# Substitutions in a nanobody against a DUF1905 protein

The target is a DUF1905 domain-containing protein from Microbacterium.

Target sequence: MQIEFESAVTRWEKRVDDWFFATMPEEISLEIRELPAPQRGFGSLRVRARIGSSLWSTSIFFDGVAFVLPLKKAIRDAQGITEGDVVLVDLDIIDL

Starting nanobody, numbered sequentially along the chain: QVQLQESGGGLVQAGGSLRLSCAASGSTSSIVATGWYRQAPGKLRELVAAITYLGITLYADSVKGRFTISRDNAKNTVYLQMNSLKAEDTAVYYCNAFALIDGELEDYWGQGTQVTVSS

In silico complex, binder last:
Amino acid sequence: MQIEFESAVTRWEKRVDDWFFATMPEEISLEIRELPAPQRGFGSLRVRARIGSSLWSTSIFFDGVAFVLPLKKAIRDAQGITEGDVVLVDLDIIDL
Amino acid sequence: QVQLQESGGGLVQAGGSLRLSCAASGSTSSIVATGWYRQAPGKLRELVAAITYLGITLYADSVKGRFTISRDNAKNTVYLQMNSLKAEDTAVYYCNAFALIDGELEDYWGQGTQVTVSS
């Protein structure tokens, strides 16, 4: 299943490493949660993600409001992403 | 790394209550969600309840109104209060922690604790 969305990047402050997330829109997130999917730890879904020229394999998870995409440091550095930036995310959801 | 230690399972009569505990240690600040799964004989493992880093709780429809998940952050412990137990709740209950480590999502599982509900 292929999905495209924009998200403002959010930051969670941690003792060691901060988390950075791109958040899927809530309406789309709730629709995806209703679909049959393989059970994984905490209902995560494997994806191929793209932002600009960066393409990588990872997982999204439902945080109670929406699915969130973790943005690892290598991707943020390559794309010049900081907290509050709006990014265009393409996901190919492999598990659907 | 995250380690999970479960306690509180056992034998209980229908209509009774149990409280499960899951103590987390190690990289506990990396945990994005903690929850409980169960697996009954001949069935697939299913999510029972979870609590996310936002503090939002999620429940399977089959346990809504009977089970309550809670978290004590000072103790890095998650609890499952199971009330009004039914025979259908008989299963092995697994604590699960989902952690974000070095940009990657990792699952951690406890060894499981048996809950048996008798009539």
């Amino acid at each position: 299943m292929q999905i495209e969305f924009e998200s403002a990047v959010t930051r969670w402050e941690k003792r060691v490493d901060d988390w950075f997330f791109a958040t899927m829109p809530e309406e789309i997130s709730l629709e995806i949660r209703e679909l049959p999917a393989p059970q994984r730890g905490f209902g995560s879904l494997r994806v191929r993600a793209r932002i600009g020229s960066s393409l990588w394999s990872t997982s999204i998870f439902f945080d109670g409001v929406a699915f969130v995409l973790p943005l690892k440091k290598a991707i943020r550095d390559a794309q010049g992403i900081t907290e509050g930036d709006v990014v265009l995310v393409d996901l190919d959801i492999i598990d659907l | 790394q995250v380690q999970l230690q479960e306690s509180g399972g056992g034998l209980v009569q229908a209509g009774g209550s149990l409280r499960l505990s899951c103590a987390a240690s190690g990289s506990t600040s990396s945990i994005v969600a903690t929850g409980w799964y169960r697996q009954a004989p001949g069935k697939l493992r299913e999510l029972v309840a979870a609590i996310t880093y936002l503090g939002i709780t999620l429940y399977a429809d089959s346990v809504k109104g009977r089970f309550t998940i809670s978290r004590d952050n000072a103790k890095n412990t998650v609890y499952l209060q199971m009330n009004s137990l039914k025979a259908e709740d008989t299963a092995v209950y697994y604590c699960n922690a989902f952690a974000l480590i070095d940009g990657e999502l990792e699952d951690y599982w406890g060894q499981g604790t048996q809950v048996t509900v008798s009539s």

All structures here are computed, so every effect on binding is a prediction and not a measurement.

## Step 1: Ser30Val/Ala33Ile

Problem: In the binder's CDR1, Ser30 grazes target Trp19 and Ala33 rests on target Phe42. What do larger, hydrophobic side chains do here?

Solution: The pair is predicted to bind more tightly and becomes the parent sequence. Val30 still only brushes Trp19, but Ile33 reaches target Phe61 as well as Phe42. Filling space between those rings may help, though neither substitution is tested alone.

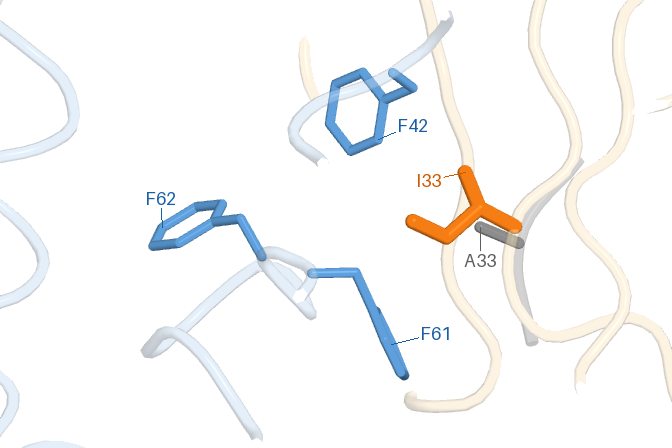
Ala33Ile near Phe42, Phe61 and Phe62, with old side chains gray, new ones orange and target residues blue in all close-ups. The close-ups each come from a single predicted structure, whose polar contacts are dashed; the text follows the consensus of the predictions, so the two can differ.

## Step 2: Tyr53His/Leu54Tyr

Problem: In CDR2, binder Tyr53 packs against target Trp12, Trp19, Phe21 and Phe61 and hydrogen-bonds to Asp63. Binder Leu54 touches Trp12 and Asp63. Can histidine and tyrosine take over?

Solution: Predicted affinity is far lower, and the parent sequence stays. No reliable binding pose emerges, so new contacts cannot be read. Histidine may be too small and polar for this aromatic cluster.

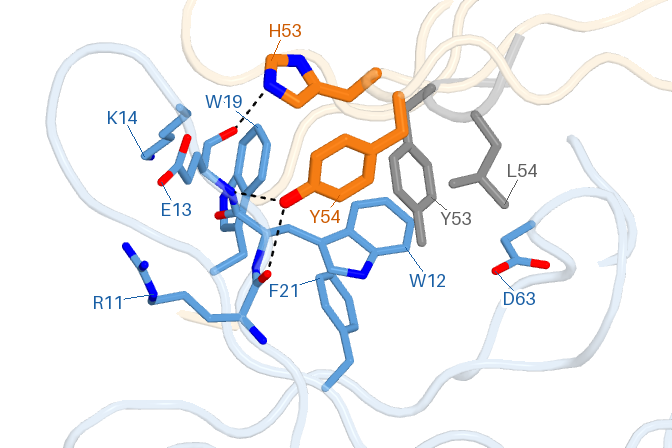
Tyr53His/Leu54Tyr near target Trp12, Trp19, Phe21 and Asp63.

## Step 3: Ser29Met/Tyr53Asn

Problem: Binder Ser29 hydrogen-bonds through its backbone to target Lys14. What if it becomes methionine while asparagine replaces Tyr53 in the aromatic cluster?

Solution: This variant is predicted to bind much more weakly and is dropped. Again the model cannot place it with confidence. Losing Tyr53, the change shared with step 2, is the likelier cause.

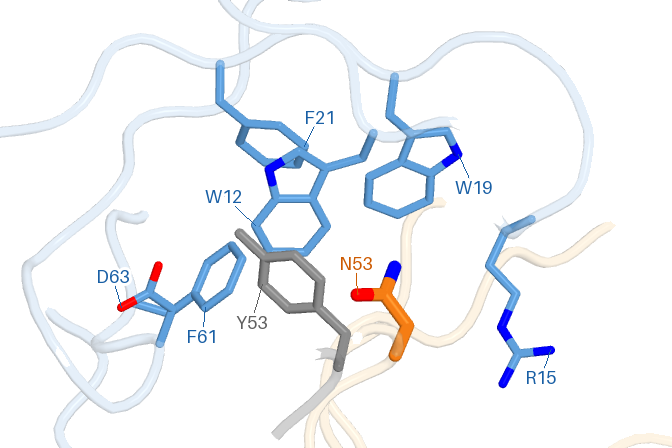
Tyr53Asn near target Trp12, Trp19, Phe21 and Phe61.

## Step 4: Ile33Leu

Problem: Binder Ile33 lies against target Phe42 and Phe61. Is its isomer equivalent?

Solution: Leucine is expected to reduce affinity, so isoleucine stays. Leu33 meets target Gly43 instead of either ring, and binder Tyr53 loses its Phe21 contact and Asp63 hydrogen bond. With size unchanged, the position of the branch appears to matter.

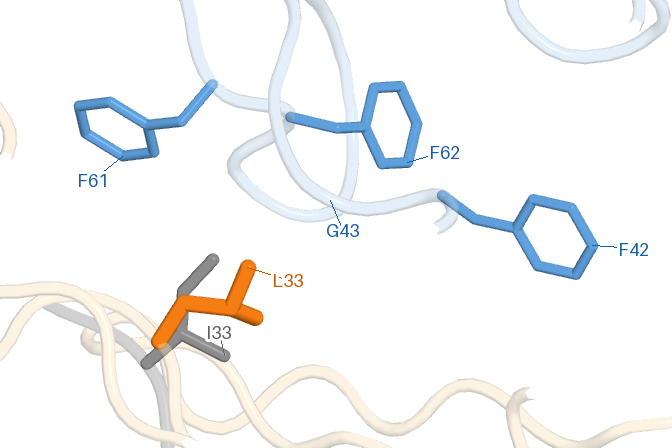
Ile33Leu near target Phe42, Gly43 and Phe61.

## Step 5: Ser29Arg/Leu54Ile

Problem: Binder Ser29 has its backbone bond to target Lys14, and Leu54 touches target Trp12 and Asp63. How do arginine and isoleucine compare?

Solution: The pair underperforms in silico and is set aside. Ile54 keeps leucine's partners, while Arg29 exchanges the Lys14 bond for packing on target Arg15, a like charge. Binder Tyr53 also loses its hydrogen bond to Asp63. Either substitution could be responsible.

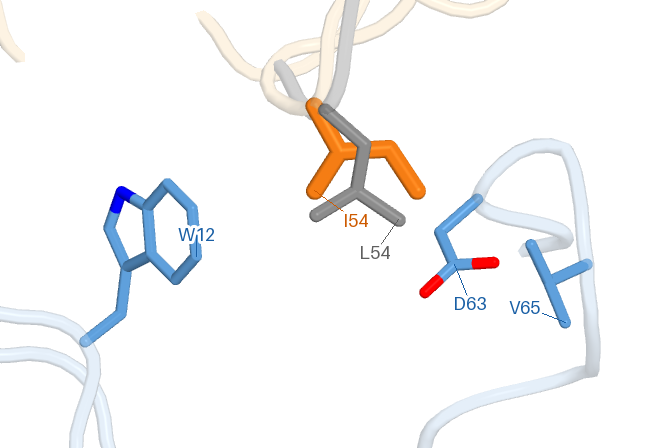
Leu54Ile near target Trp12, Asp63 and Val65.

## Step 6: Ala50Phe/Gly103Leu

Problem: Binder Ala50 in CDR2 sits on target Phe42, and Gly103 in CDR3 skims target Thr58, Pro70 and Lys72. What does added bulk do?

Solution: It is predicted to weaken binding, and the parent sequence stands. Leu103 reaches target Trp19, Phe21 and Pro70, and Phe50 finds Phe62. However, neither Phe50 nor binder Ile33 now packs on Phe42, suggesting that the new contacts displace more useful ones.

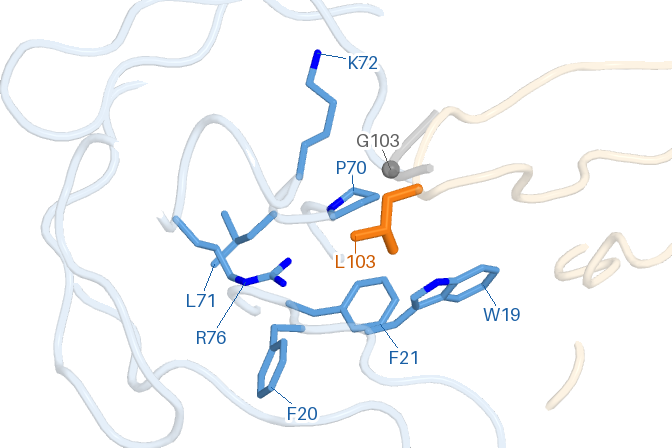
Gly103Leu near target Trp19, Phe21 and Pro70.

## Step 7: Leu54Lys/Phe98Leu

Problem: Binder Leu54 adjoins target Trp12 and Asp63, while Phe98 in CDR3 covers target Gly41, Phe42 and Ser44. What follows from adding a charge and removing a ring?

Solution: Predicted affinity is higher, making this the new parent sequence. Lys54 keeps both contacts and adds a salt bridge to Asp63, as suits a long hydrocarbon chain with a positive tip. Leu98 shifts to target Phe61, and binder Asn96 gains Phe42. Binder Tyr53 loses hold of Asp63, for which the salt bridge may compensate, but the credit cannot be divided.

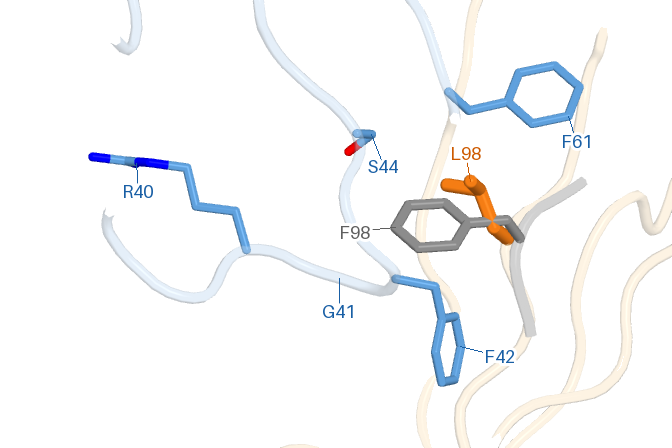
Phe98Leu near target Gly41, Phe42, Ser44 and Phe61.

## Step 8: Ile33Phe/Asp102Thr

Problem: Binder Ile33 spans target Phe42 and Phe61, and Asp102 has only a glancing contact with target Lys72. How do phenylalanine and threonine fare?

Solution: The variant is predicted to bind more weakly and is not kept. Thr102 remains peripheral. Phe33, like Leu33 earlier, moves to target Gly43, and binder framework residue Tyr37 loses its hydrogen bonds to the Gly41 and Phe42 backbone. The ring probably fits poorly against this loop.

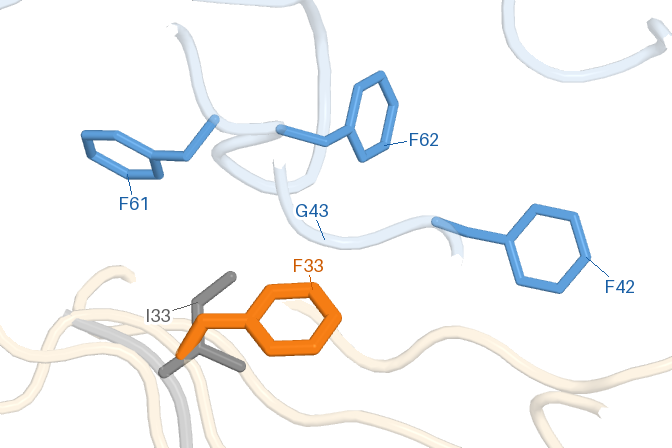
Ile33Phe near target Phe42, Gly43 and Phe61.

## Step 9: Tyr53Gly

Problem: Binder Tyr53 nestles among target Trp12, Trp19, Phe21 and Phe61. What happens without its side chain?

Solution: Predicted affinity is much lower, so tyrosine stays. Gly53 scarcely reaches target Trp12 and Lys14, and binder Val32 slips from Trp19 to Trp12. This lone substitution supports the reading that the ring anchors the binder.

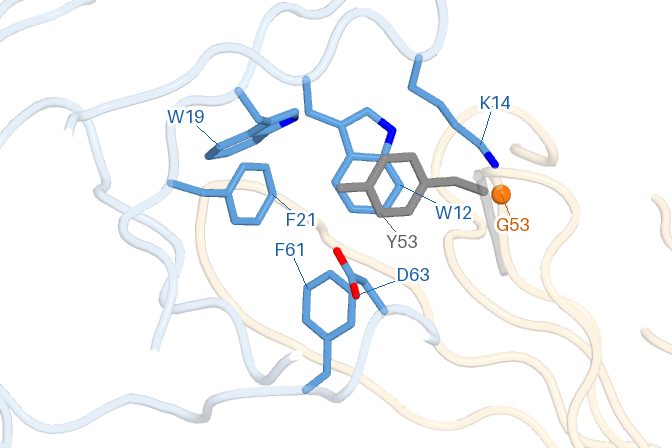
Tyr53Gly near target Trp12, Trp19, Phe21 and Phe61.

## Step 10: Leu58Tyr/Ala97Met

Problem: Binder Leu58 in CDR2 contacts target Phe62, and Ala97 in CDR3 hardly meets target Phe42. What comes of enlarging both?

Solution: The pair is expected to reduce affinity sharply and is discarded. Tyr58 trades Phe62 for Phe42, Met97 finds no stable partner, and binder Tyr53 loses target Trp19. Position 97 probably faces into the nanobody, where methionine could disturb CDR3.

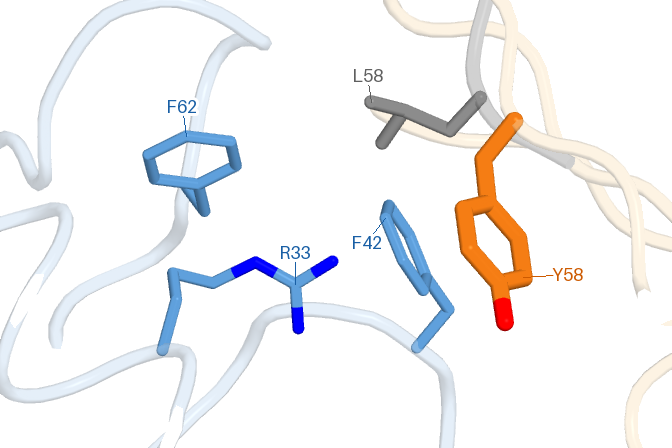
Leu58Tyr near target Arg33, Phe42 and Phe62.

## Step 11: Ile33Thr/Tyr53Lys

Problem: Binder Ile33 touches target Phe42 and Phe61, and Tyr53 fills the aromatic cluster. Can threonine and lysine serve instead?

Solution: They underperform badly in silico, and neither is kept. Thr33 retains only Phe42. Lys53 holds only target Trp19 and lies near Arg15, where repulsion may compound the lost packing.

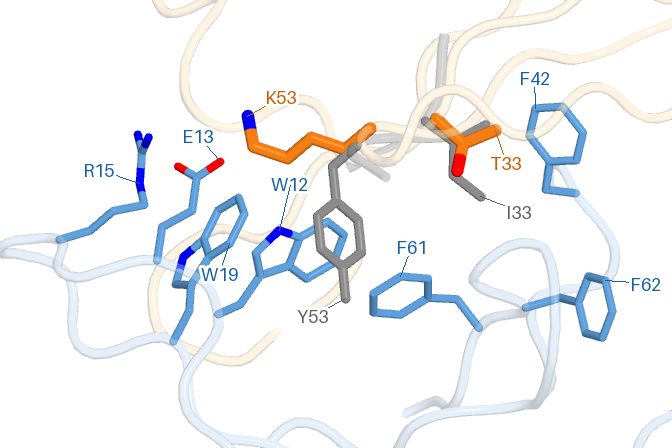
Ile33Thr/Tyr53Lys near target Arg15, Trp19, Phe42 and Phe61.

## Step 12: Tyr53Trp

Problem: Binder Tyr53 is surrounded by target Trp12, Trp19, Phe21 and Phe61. How does a larger ring system compare?

Solution: Tryptophan is predicted to weaken binding, though less than glycine does, and tyrosine remains. Trp53 keeps the aromatic partners and adds target Asp63, but binder Tyr37 loses its bonds to the Gly41 and Phe42 backbone. The extra bulk may shift the whole binder.

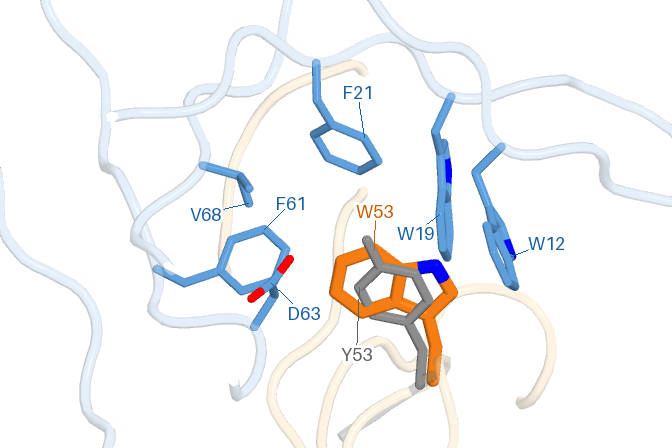
Tyr53Trp near target Trp12, Trp19, Phe21, Phe61 and Asp63.

## Step 13: Asp107Glu

Problem: Binder Asp107 in CDR3 makes only faint contact with target Gly41. Does one more methylene group matter?

Solution: It is expected to enhance affinity, and Glu107 joins the parent sequence. Glutamate packs against target Arg40 and Gly41 and hydrogen-bonds to the Gly41 backbone. Binder Tyr37 gives up Gly41 but gains target Gln39, which also bonds to the backbone of binder Leu47. The longer reach seems to seat this loop more snugly.

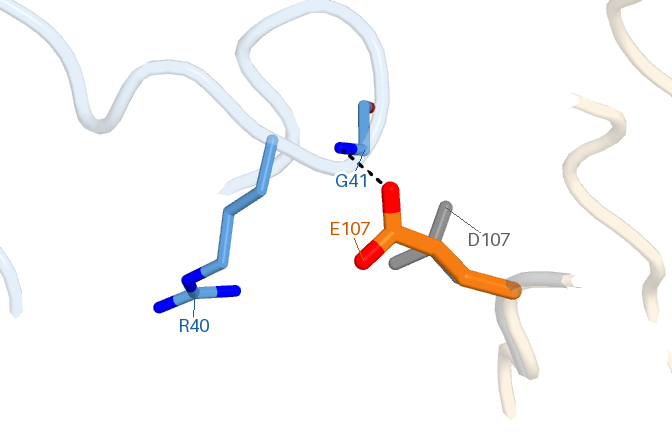
Asp107Glu near target Arg40 and Gly41.

## Step 14: Ile56Phe/Leu105Phe

Problem: Binder Ile56 in CDR2 rests on target Gly64, and Leu105 in CDR3 on target Ser59 and Phe61. What does phenylalanine do at both sites?

Solution: The variant is predicted to bind far more weakly and is dropped. Phe56 adds target Asp63 and Phe105 adds Pro70, but binder Leu98 and Glu107 stop packing on the Arg40–Gly41 stretch. One or both rings may pry that edge away.

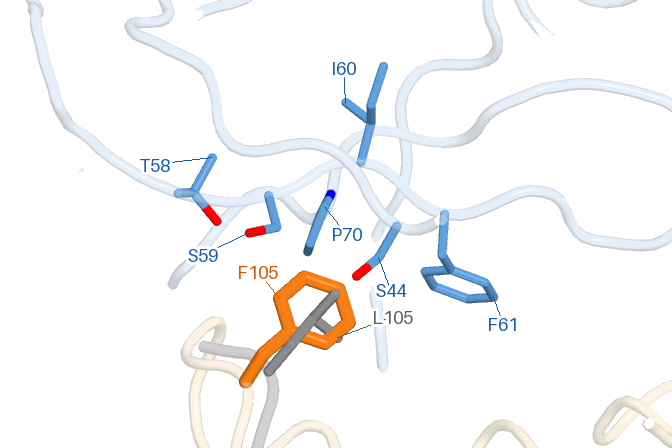
Leu105Phe near target Ser59, Phe61 and Pro70.

## Step 15: Ile31Met/Gly103Asp

Problem: Binder Ile31 brushes target Trp19, and the backbone of Gly103 hydrogen-bonds to target Thr58. How do methionine and aspartate change things?

Solution: Predicted affinity is lower, so the parent sequence is retained. Met31 stays marginal. Asp103 packs on target Lys72 but forfeits the Thr58 bond, and binder Tyr37 leaves Gln39 and Arg40. This turn may need glycine's flexibility.

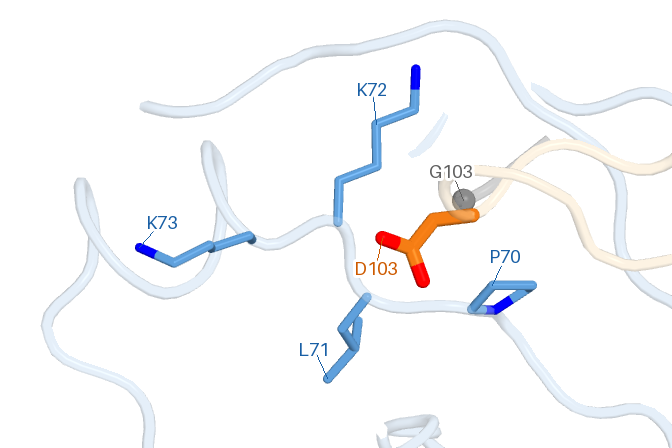
Gly103Asp near target Pro70, Leu71 and Lys72.

## Step 16: Asn96Phe/Glu107Gln

Problem: Binder Asn96 touches target Phe42, and Glu107 grips target Arg40 and Gly41. What if one turns aromatic and the other neutral?

Solution: The pair underperforms in silico and is not adopted. Phe96 keeps Phe42, but Gln107 loses Arg40 and the hydrogen bond to Gly41. Charge may matter alongside length, although Phe96 could share the responsibility.

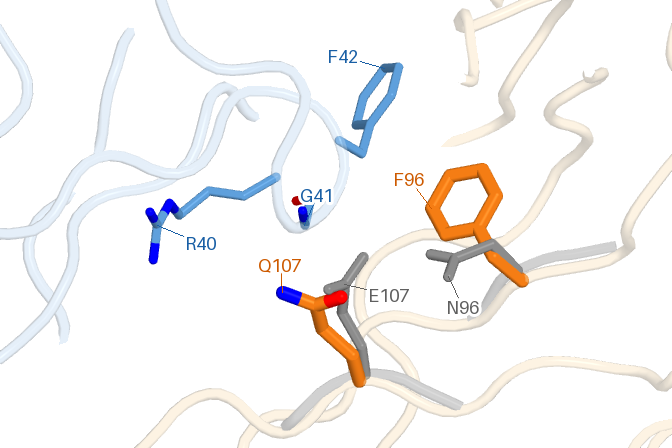
Asn96Phe/Glu107Gln near target Arg40, Gly41 and Phe42.

## Step 17: Glu104Tyr/Glu107Asp

Problem: Binder Glu104 forms a salt bridge with target Lys72, while Glu107 holds target Arg40 and Gly41. Can tyrosine and aspartate stand in?

Solution: They are predicted to weaken binding greatly, and both glutamates stay. Tyr104 only grazes target Ser57 and Lys72, and Asp107 falls short of its loop. Undoing step 13 explains part of the drop, and the broken salt bridge plausibly explains the rest.

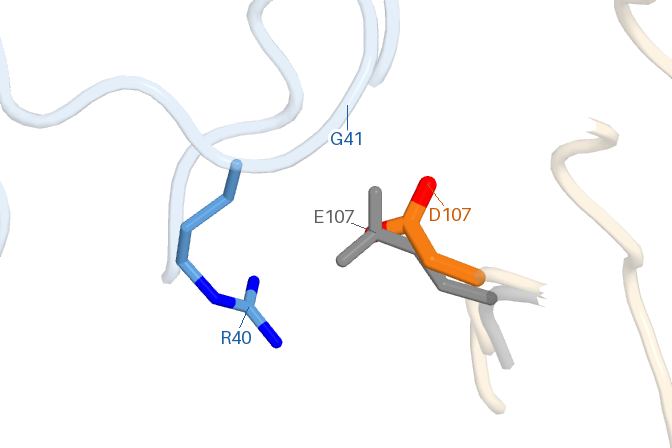
Glu107Asp near target Arg40 and Gly41.

## Step 18: Thr52Val/Gly103Leu

Problem: Binder Thr52 in CDR2 hydrogen-bonds to the backbone of target Asp63, and Gly103 bonds to target Thr58. What do hydrophobic replacements do?

Solution: Predicted affinity is far lower, and the pair is discarded. Leu103 preserves the Thr58 bond and adds target Pro70, Leu71 and Lys72. Val52 still touches Asp63 but has no hydroxyl to bond with. That loss may be costly, though strain from replacing glycine is also possible.

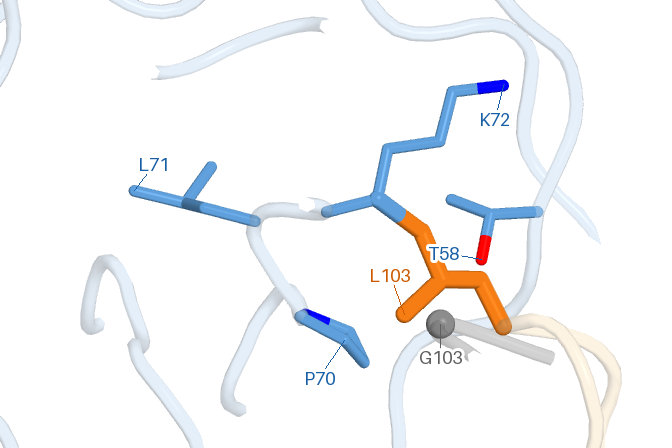
Gly103Leu near target Thr58, Pro70, Leu71 and Lys72.

## Step 19: Leu100Tyr

Problem: Binder Leu100 in CDR3 packs against target Trp19, Phe21 and Pro70. Does a ring suit these neighbors?

Solution: Tyrosine is expected to reduce affinity substantially, so leucine stays. Tyr100 keeps only Pro70, and binder Tyr37 and Leu47 lose target Gln39. The site appears to need a compact aliphatic side chain.

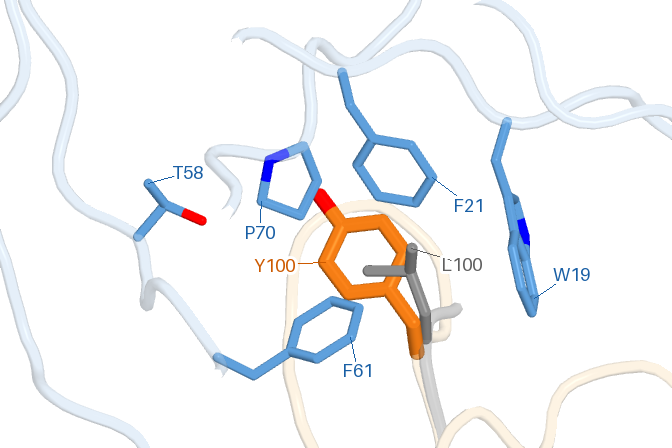
Leu100Tyr near target Trp19, Phe21 and Pro70.

## The final design

The best design is the parent sequence from step 13, carrying Ser30Val/Ala33Ile/Leu54Lys/Phe98Leu/Asp107Glu. It is predicted to bind much more tightly than the starting nanobody, and its interface is modeled with confidence.

Final sequence: QVQLQESGGGLVQAGGSLRLSCAASGSTSVIVITGWYRQAPGKLRELVAAITYKGITLYADSVKGRFTISRDNAKNTVYLQMNSLKAEDTAVYYCNALALIDGELEEYWGQGTQVTVSS

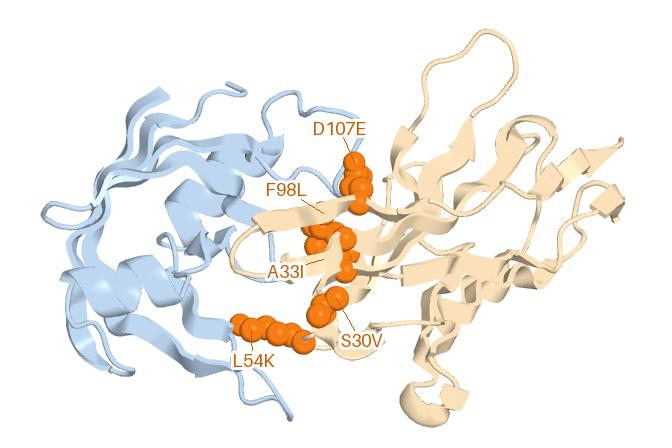
The final complex, with the target pale blue, the binder pale orange and side chains that differ from the start as orange spheres.

## What this target wants from a binder

The predictions favor a closely fitted hydrophobic core. Binder Tyr53 belongs among target Trp12, Trp19, Phe21 and Phe61, with Leu100 against Trp19, Phe21 and Pro70. Binder Ile33 spans target Phe42 and Phe61, and Ala50, Leu98 and Leu105 add small or aliphatic packing nearby.

Around that core, they favor polar groups with the right reach. Binder Glu107 and Tyr37 engage the target loop from Gln39 to Phe42. Less certainly, because they are tested only in pairs, binder Thr52 and Lys54 suit target Asp63, Glu104 suits Lys72, and Gly103 suits the turn beside Thr58.

The changes to avoid are replacing binder Tyr53, reshaping Ile33, shortening or neutralizing Glu107, and putting rings where small or aliphatic residues already fit. In these models, contacts gained through bulk often come at the expense of the hold on the target's Gln39–Phe42 loop.